Mutating a nanobody against ribonuclease P protein

The target was the ribonuclease P protein component from Francisella tularensis, possibly a single domain of it: NILDKSEIQQAFDSVENKLRTLHFTFLLAKRNIKDPGLCVILTKKYIKKATKRNLCRRIIKESFLLHKDLLDHKSLIVLSKKT

The starting nanobody, numbered sequentially like the target, was: QVQLVESGGGSVQAGGSLRLSCAASGNTDSIFLMGWFRQAPGKEREGVAALIWETGTPYYADSVKGRFTVSLDNAKNTVYLQMNSLKPEDTALYYCAASEIDYPGHPLFRWLYDYWGQGTQVTVSA

In silico complex, binder last:
């Protein structure tokens, strides 16, 4: 369920919706298979400590796994942003 | 938080040139990408050119490469789009856009951009 490079490109090509929060932008894309996909892109420009980036990735991944049933045929792209 | 104002649109005959300007104000320190997009009637908004704010590194759509040049004047917080060898197919409403997302992988992808100007019309007659 973690997207590979070609799946990431397909997801960007198929984005249908966006949700902005204080720290992240979430892009929702259509996916051809039922099993949902995840891509997390966090940069050190906005989350400078690697330990915090790794914690965020872990929390996002665990929340994604807990709620997979809500994401049939979807890919989720999570991007960091300046607060 | 970021405000964008475009100018420089107008009408020109095919083969002519126009220069668009986009003045950025507000929290410009947060900008990672500046982009130019265009939308013709009945079509989706498409990316034309972009640059990385800090370095000026440019990116272009294949359809405009060699004809358009995007550039930055840091002193004026202003991005330019020099459009040469204009074709009727370039007729569109042109938008300036800014992104705070530090992701250069898809610089012409409209969903990365959250701040948009009102648009300036470019009309190229045969």
């Amino acid at each position: 369920n973690i997207l590979d490079k070609s799946e990431i490109q397909q997801a960007f090509d198929s984005v249908e919706n966006k949700l902005r929060t204080l720290h992240f932008t979430f892009l929702l894309a259509k996916r051809n298979i039922k099993d949902p996909g995840l891509c997390v892109i966090l940069t050190k420009k906005y989350i400078k400590k690697a330990t915090k980036r790794n914690l965020c990735r872990r929390i996002i991944k665990e929340s994604f796994l807990l709620h997979k049933d809500l994401l049939d045929h979807k890919s989720l792209i999570v991007l960091s942003k300046k607060t | 938080q970021v405000q964008l104002v475009e100018s420089g649109g107008g009408s020109v005959q095919a083969g002519g040139s126009l220069r668009l300007s986009c003045a950025a104000s507000g929290n410009t320190d947060s900008i990672f990408l500046m982009g130019w997009f265009r939308q013709a009637p009945g079509k989706e908004r498409e990316g034309v050119a972009a640059l990385i704010w800090e370095t000026g590194t440019p990116y272009y759509a294949d359809s405009v490469k060699g004809r358009f040049t995007v550039s930055l004047d840091n002193a004026k917080n202003t991005v330019y789009l020099q459009m040469n060898s204009l074709k009727p197919e370039d007729t569109a409403l042109y938008y300036c856009a800014a992104s705070e997302i530090d992701y250069p992988g898809h610089p012409l992808f409209r969903w990365l951009y959250d701040y948009w100007g009102q648009g300036t019309q470019v009309t190229v007659s045969a």

All structures and outcomes described here are computed predictions, with no laboratory measurement of affinity behind them.

The first mutant, F32W in CDR1, was predicted to leave affinity about unchanged. The binder's Phe32 only grazed the target's Lys45 and Tyr46, whereas the larger tryptophan packed against Lys45. That contact brought no evident benefit, and the starting design was retained.

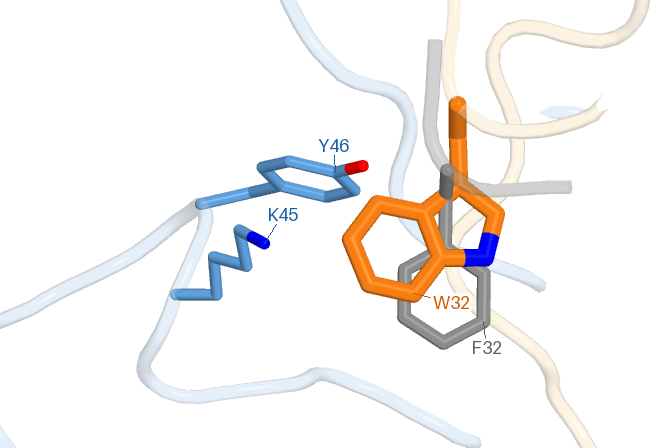
F32W is shown with the old side chain in gray, the new one in orange, and target residues Lys45 and Tyr46 in blue. Throughout, dashed lines are the polar contacts of just the one model drawn; the discussion ignores those that don't recur across predictions.

D114Q in CDR3 was computed to be unfavorable. The binder's Asp114 had formed salt bridges with the target's Lys18 and Arg20 and rested against the arginine. Glutamine can form hydrogen bonds but has no charge, so losing those ion pairs was the likely cause. The mutant could not be placed reliably on the target, and Asp114 stayed.

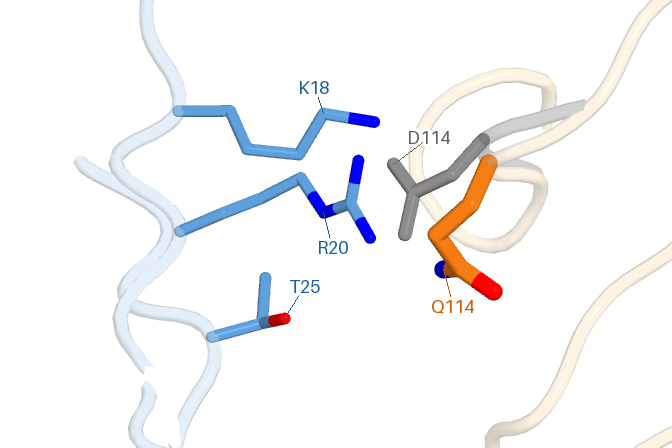
D114Q is overlaid on the earlier design's pose, beside target residues Lys18, Arg20 and Thr25.

D102V, also in CDR3, was predicted to stabilize the complex. The binder's Asp102 had hydrogen-bonded to the target's Thr43 and lain against Thr43, Lys45 and Tyr46. Valine gave up that bond but packed against Thr43, Tyr46, Lys81 and Lys82, while its backbone hydrogen-bonded to that of the target's Ser80. The binder's Glu54 also gained a hydrogen bond to target Tyr46. A compact nonpolar side chain probably suited the tyrosine ring and the hydrocarbon stems of the lysines better than a carboxylate, which is costly to remove from water. This mutant became the best design so far.

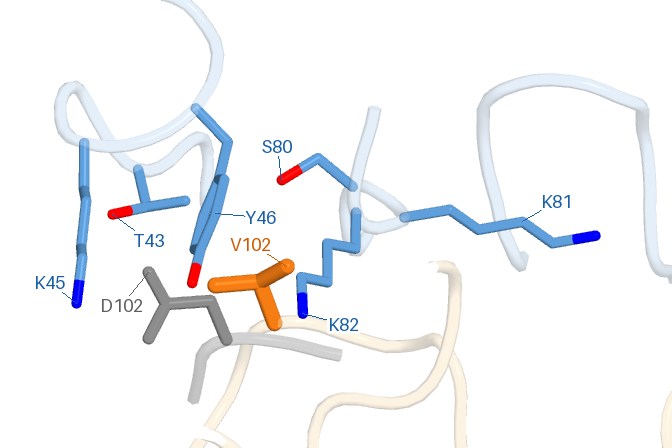
D102V is shown among target residues Thr43, Lys45, Tyr46, Ser80, Lys81 and Lys82.

On that background, D114T was expected to reduce affinity sharply. Threonine is short and neutral, unable to replace the aspartate's salt bridges to the target's Lys18 and Arg20, and no dependable binding geometry emerged. Together with the glutamine result, this suggested that the site called for negative charge beyond mere polarity. The mutation was dropped.

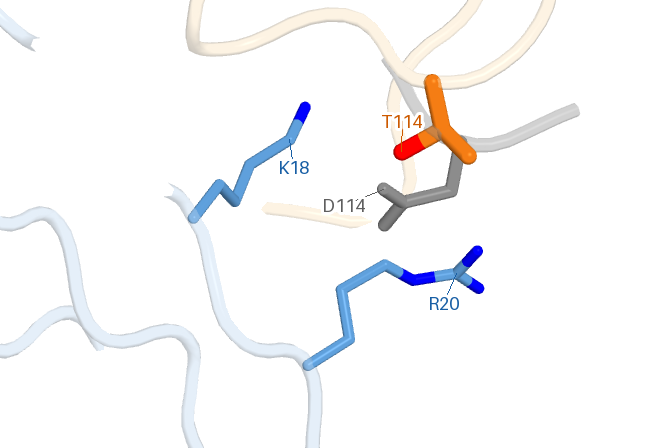
D114T is shown with target residues Lys18 and Arg20.

F32L was computed to be strongly unfavorable and was discarded. In the best design so far, the binder's Phe32 lay against the target's Tyr46; with leucine, the nanobody's placement became uncertain. Since tryptophan had been tolerated, an aromatic ring may have mattered here in a way that hydrophobicity alone could not match.

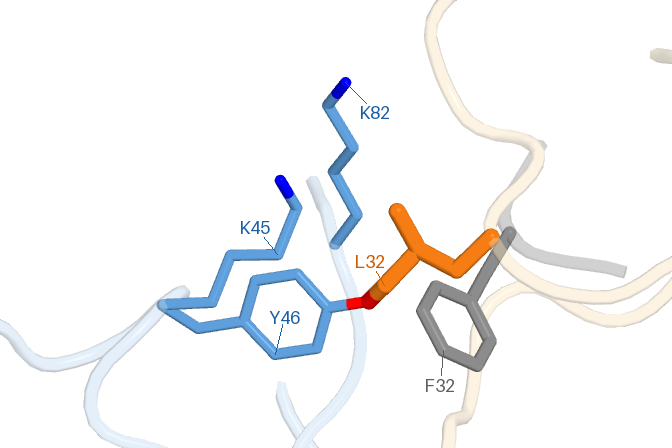
F32L is shown near target residues Lys45, Tyr46 and Lys82.

E54M+V102Q+Y103R was predicted to destabilize the complex greatly. In CDR2, Glu54 had made salt bridges with the target's Lys45 and Lys82 and a hydrogen bond with Tyr46, for which methionine is a poor substitute. In CDR3, glutamine made position 102 polar again, and arginine put a charge where Tyr103 had met the target's hydrophobic Phe12, Ile41 and Leu79. The mutant had no trustworthy bound structure and was rejected, although no single mutation could be blamed.

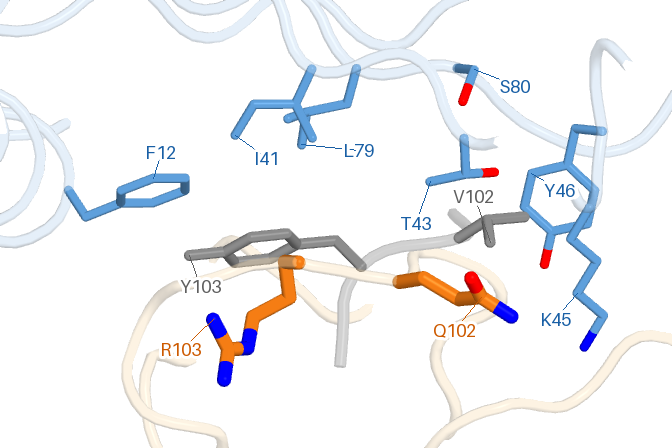
V102Q+Y103R is shown with target residues Phe12, Ile41, Thr43, Lys45, Tyr46, Leu79 and Ser80.

T28I+V102D+H106Y was expected to reduce affinity. Position 28 in CDR1 had no lasting target contact with either side chain. In CDR3, Tyr106 preserved the histidine's hydrogen bond to the target's Gln9 and its packing against Phe12. The restored Asp102 hydrogen-bonded to target Thr43 and Ser80 but lost valine's packing against Lys81 and Lys82. Elsewhere, the binder's Glu54 lost its bond to target Tyr46, while its Glu100 gained a salt bridge to target Arg20. Reversing D102V was a plausible cause, though the other mutations may have contributed. The combination was set aside.

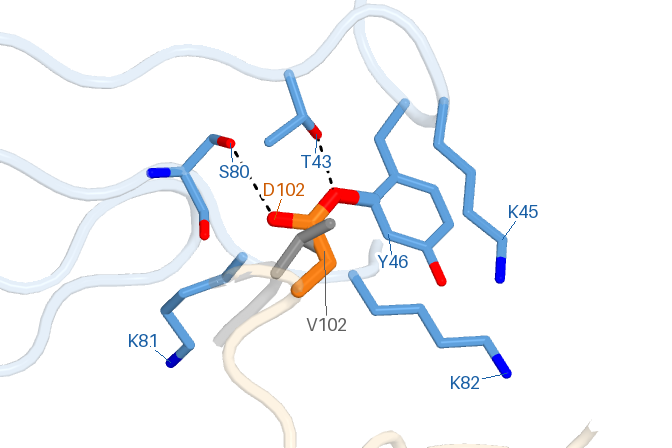
V102D is shown among target residues Thr43, Lys45, Tyr46, Ser80, Lys81 and Lys82.

For Y103A, the computed effect was highly unfavorable. The binder's Tyr103 had covered the target's Phe12, Ile41 and Leu79, a nonpolar patch too broad for alanine's methyl group, and the mutant had no well-defined position on the target. The ring appeared to be a hydrophobic anchor, and it was retained.

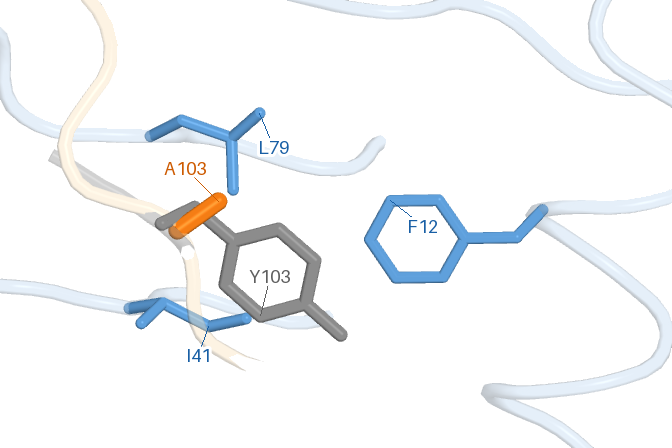
Y103A is shown with target residues Phe12, Ile41 and Leu79.

S30Q+H106S+W111L was predicted to destabilize the complex severely. Ser30 in CDR1 had only brushed the target's Lys82, but the binder's His106 had engaged target Gln9 and Phe12, and Trp111 in CDR3 had lain across the target's Val15, Glu16, Asn17 and Lys18. Shrinking both ring-bearing side chains probably removed too much contact surface, but the modelled complex was too uncertain to show this. The mutant was abandoned.

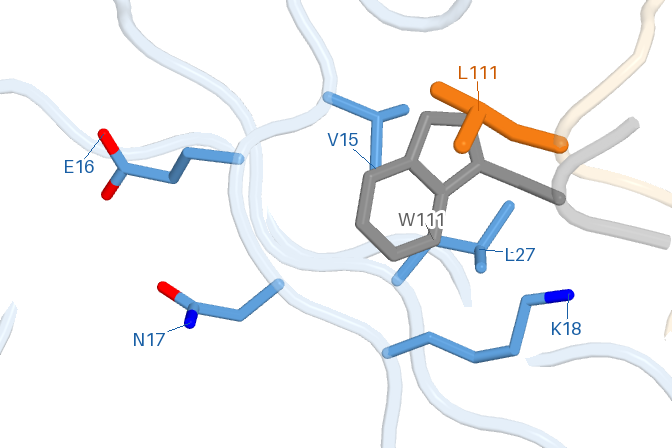
W111L is shown with target residues Val15, Glu16, Asn17, Lys18 and Leu27.

S30Q alone was computed to be neutral. Like serine, glutamine only skimmed the target's Lys82, and a new salt bridge between binder Glu100 and target Arg20 brought no net gain. This pointed to H106S, W111L or both as the source of the preceding loss. Ser30 was kept.

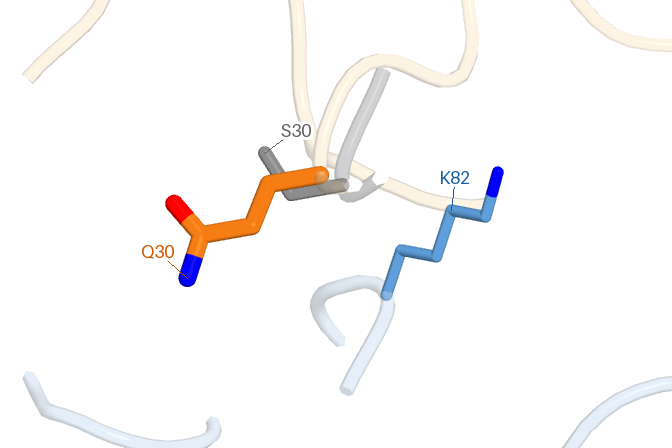
S30Q is shown beside target residue Lys82.

H106R was expected to enhance affinity. Arginine maintained the histidine's hydrogen bond to the target's Gln9 and its packing against Phe12, so the contacts did not explain the gain. Its longer, more flexible side chain may have satisfied both more comfortably. H106R joined D102V in the best design so far.

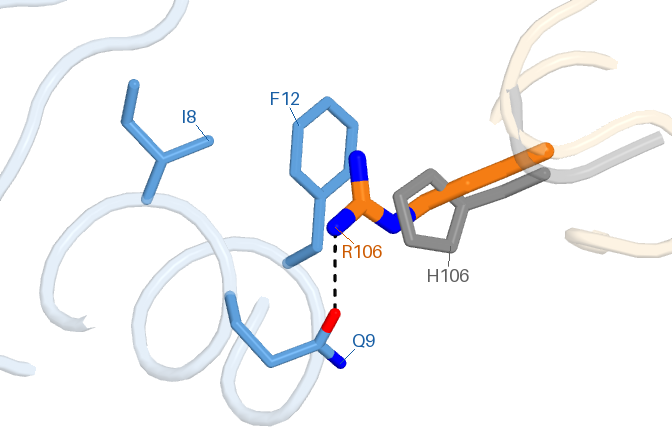
H106R is shown with target residues Ile8, Gln9 and Phe12.

W111L, now made on its own, was predicted to destabilize the complex. Leucine preserved the backbone hydrogen bond to the target's Lys18 and still met Val15, but lost the packing along Glu16, Asn17 and Lys18. Tryptophan's broad, flat ring seemed better suited to covering this strand. Added contact between binder Phe32 and target Tyr46 did not compensate, and Trp111 stayed.

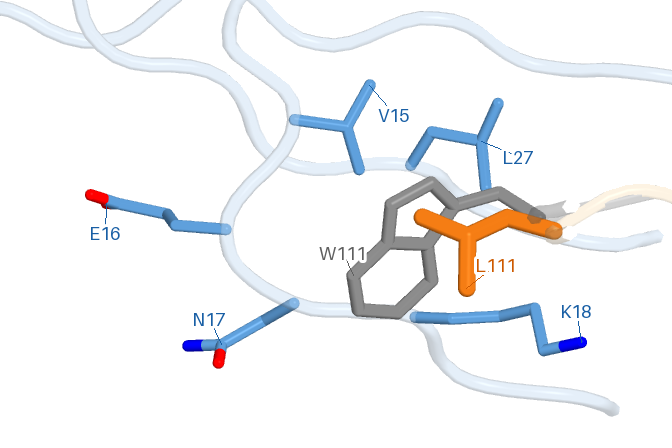
W111L is shown against target residues Val15 through Lys18, along with Leu27.

With F109A in CDR3, affinity was expected to be greatly reduced. Phe109 had packed against the target's Phe12 and Val15, whereas alanine scarcely reached Phe12. Its neighbors changed too: Arg106 traded its hydrogen bond to target Gln9 for a salt bridge to Asp13, and Trp111 lost its packing against target Asn17. The phenyl ring may therefore have both buried nonpolar surface and positioned the surrounding loop. It was left in place.

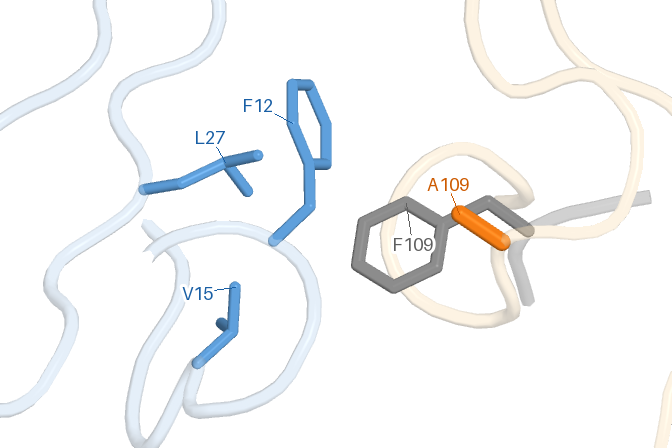
F109A is shown with target residues Phe12, Val15 and Leu27.

E54Y was computed to be unfavorable and was not adopted. Tyrosine found no steady partner, forfeiting the glutamate's salt bridges to the target's Lys45 and Lys82 and its hydrogen bond to Tyr46. A new backbone hydrogen bond from binder Val102 to target Thr43 was apparently too little to offset the lost charge pairing.

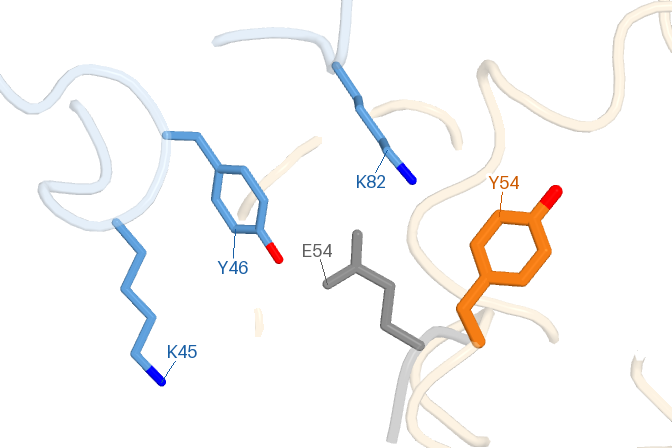
E54Y is shown near target residues Lys45, Tyr46 and Lys82.

I101V in CDR3 made no appreciable difference to predicted stability. Valine packed against the target's Thr25 and Leu79 as isoleucine had, suggesting that the extra carbon contributed little. The best design so far kept Ile101.

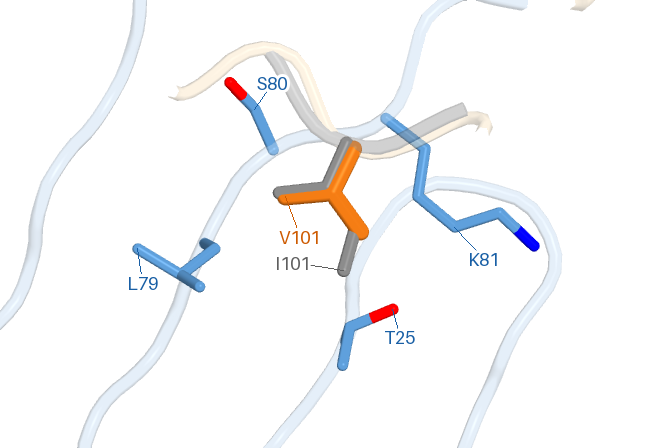
I101V is shown with target residues Thr25, Leu79, Ser80 and Lys81.

T28I+F32Y+E100Q was predicted to stabilize the complex. The binder's Ile28, like the threonine before it, made no persistent target contact, and Tyr32 touched target Lys82 as lightly as phenylalanine had. In CDR3, Gln100 exchanged the glutamate's salt bridge with the target's Lys81 for packing against that residue, while retaining the hydrogen bond between its backbone and that of Lys82. These contacts offered no clear explanation, and no mutation could be credited individually. All three were carried forward.

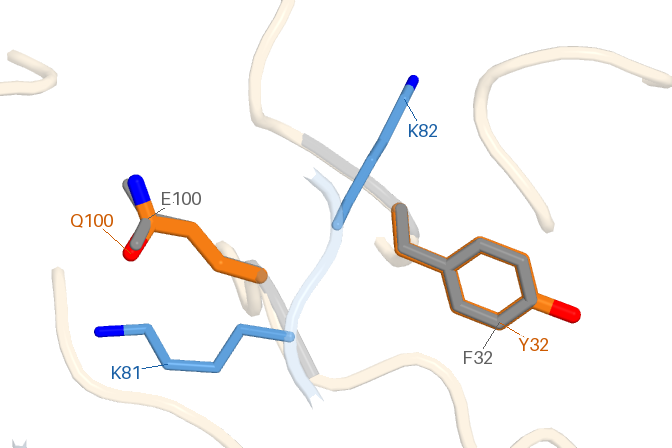
F32Y+E100Q is shown with target residues Lys81 and Lys82.

The best design overall, T28I+F32Y+E100Q+D102V+H106R, was computed to be far more favorable than the starting nanobody and had a confidently predicted interface. Its sequence was: QVQLVESGGGSVQAGGSLRLSCAASGNIDSIYLMGWFRQAPGKEREGVAALIWETGTPYYADSVKGRFTVSLDNAKNTVYLQMNSLKPEDTALYYCAASQIVYPGRPLFRWLYDYWGQGTQVTVSA

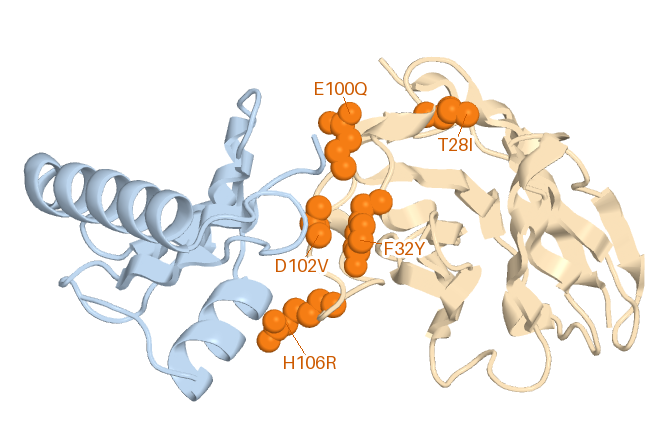
The final complex is shown with the target in pale blue, the binder in pale orange, and side chains that differ from the start as orange spheres.

The predictions favored a binder that covered this target's nonpolar surface with large CDR3 rings: Tyr103 on the target's Phe12, Ile41 and Leu79, Phe109 on its Phe12 and Val15, and Trp111 along its Val15 to Lys18. They also favored acidic side chains facing paired positive charges, with Asp114 at the target's Lys18 and Arg20 and Glu54 at its Lys45 and Lys82. In the binder, valine was preferred to aspartate at position 102, and arginine to histidine at 106. Position 101 accepted isoleucine or valine, and position 32 accepted each aromatic residue tried, while Ile28, Tyr32 and Gln100 were favored only as a group. The changes predicted to be worth avoiding were shrinking the aromatic anchors, neutralizing Glu54 or Asp114, and replacing the ring at position 32 with leucine.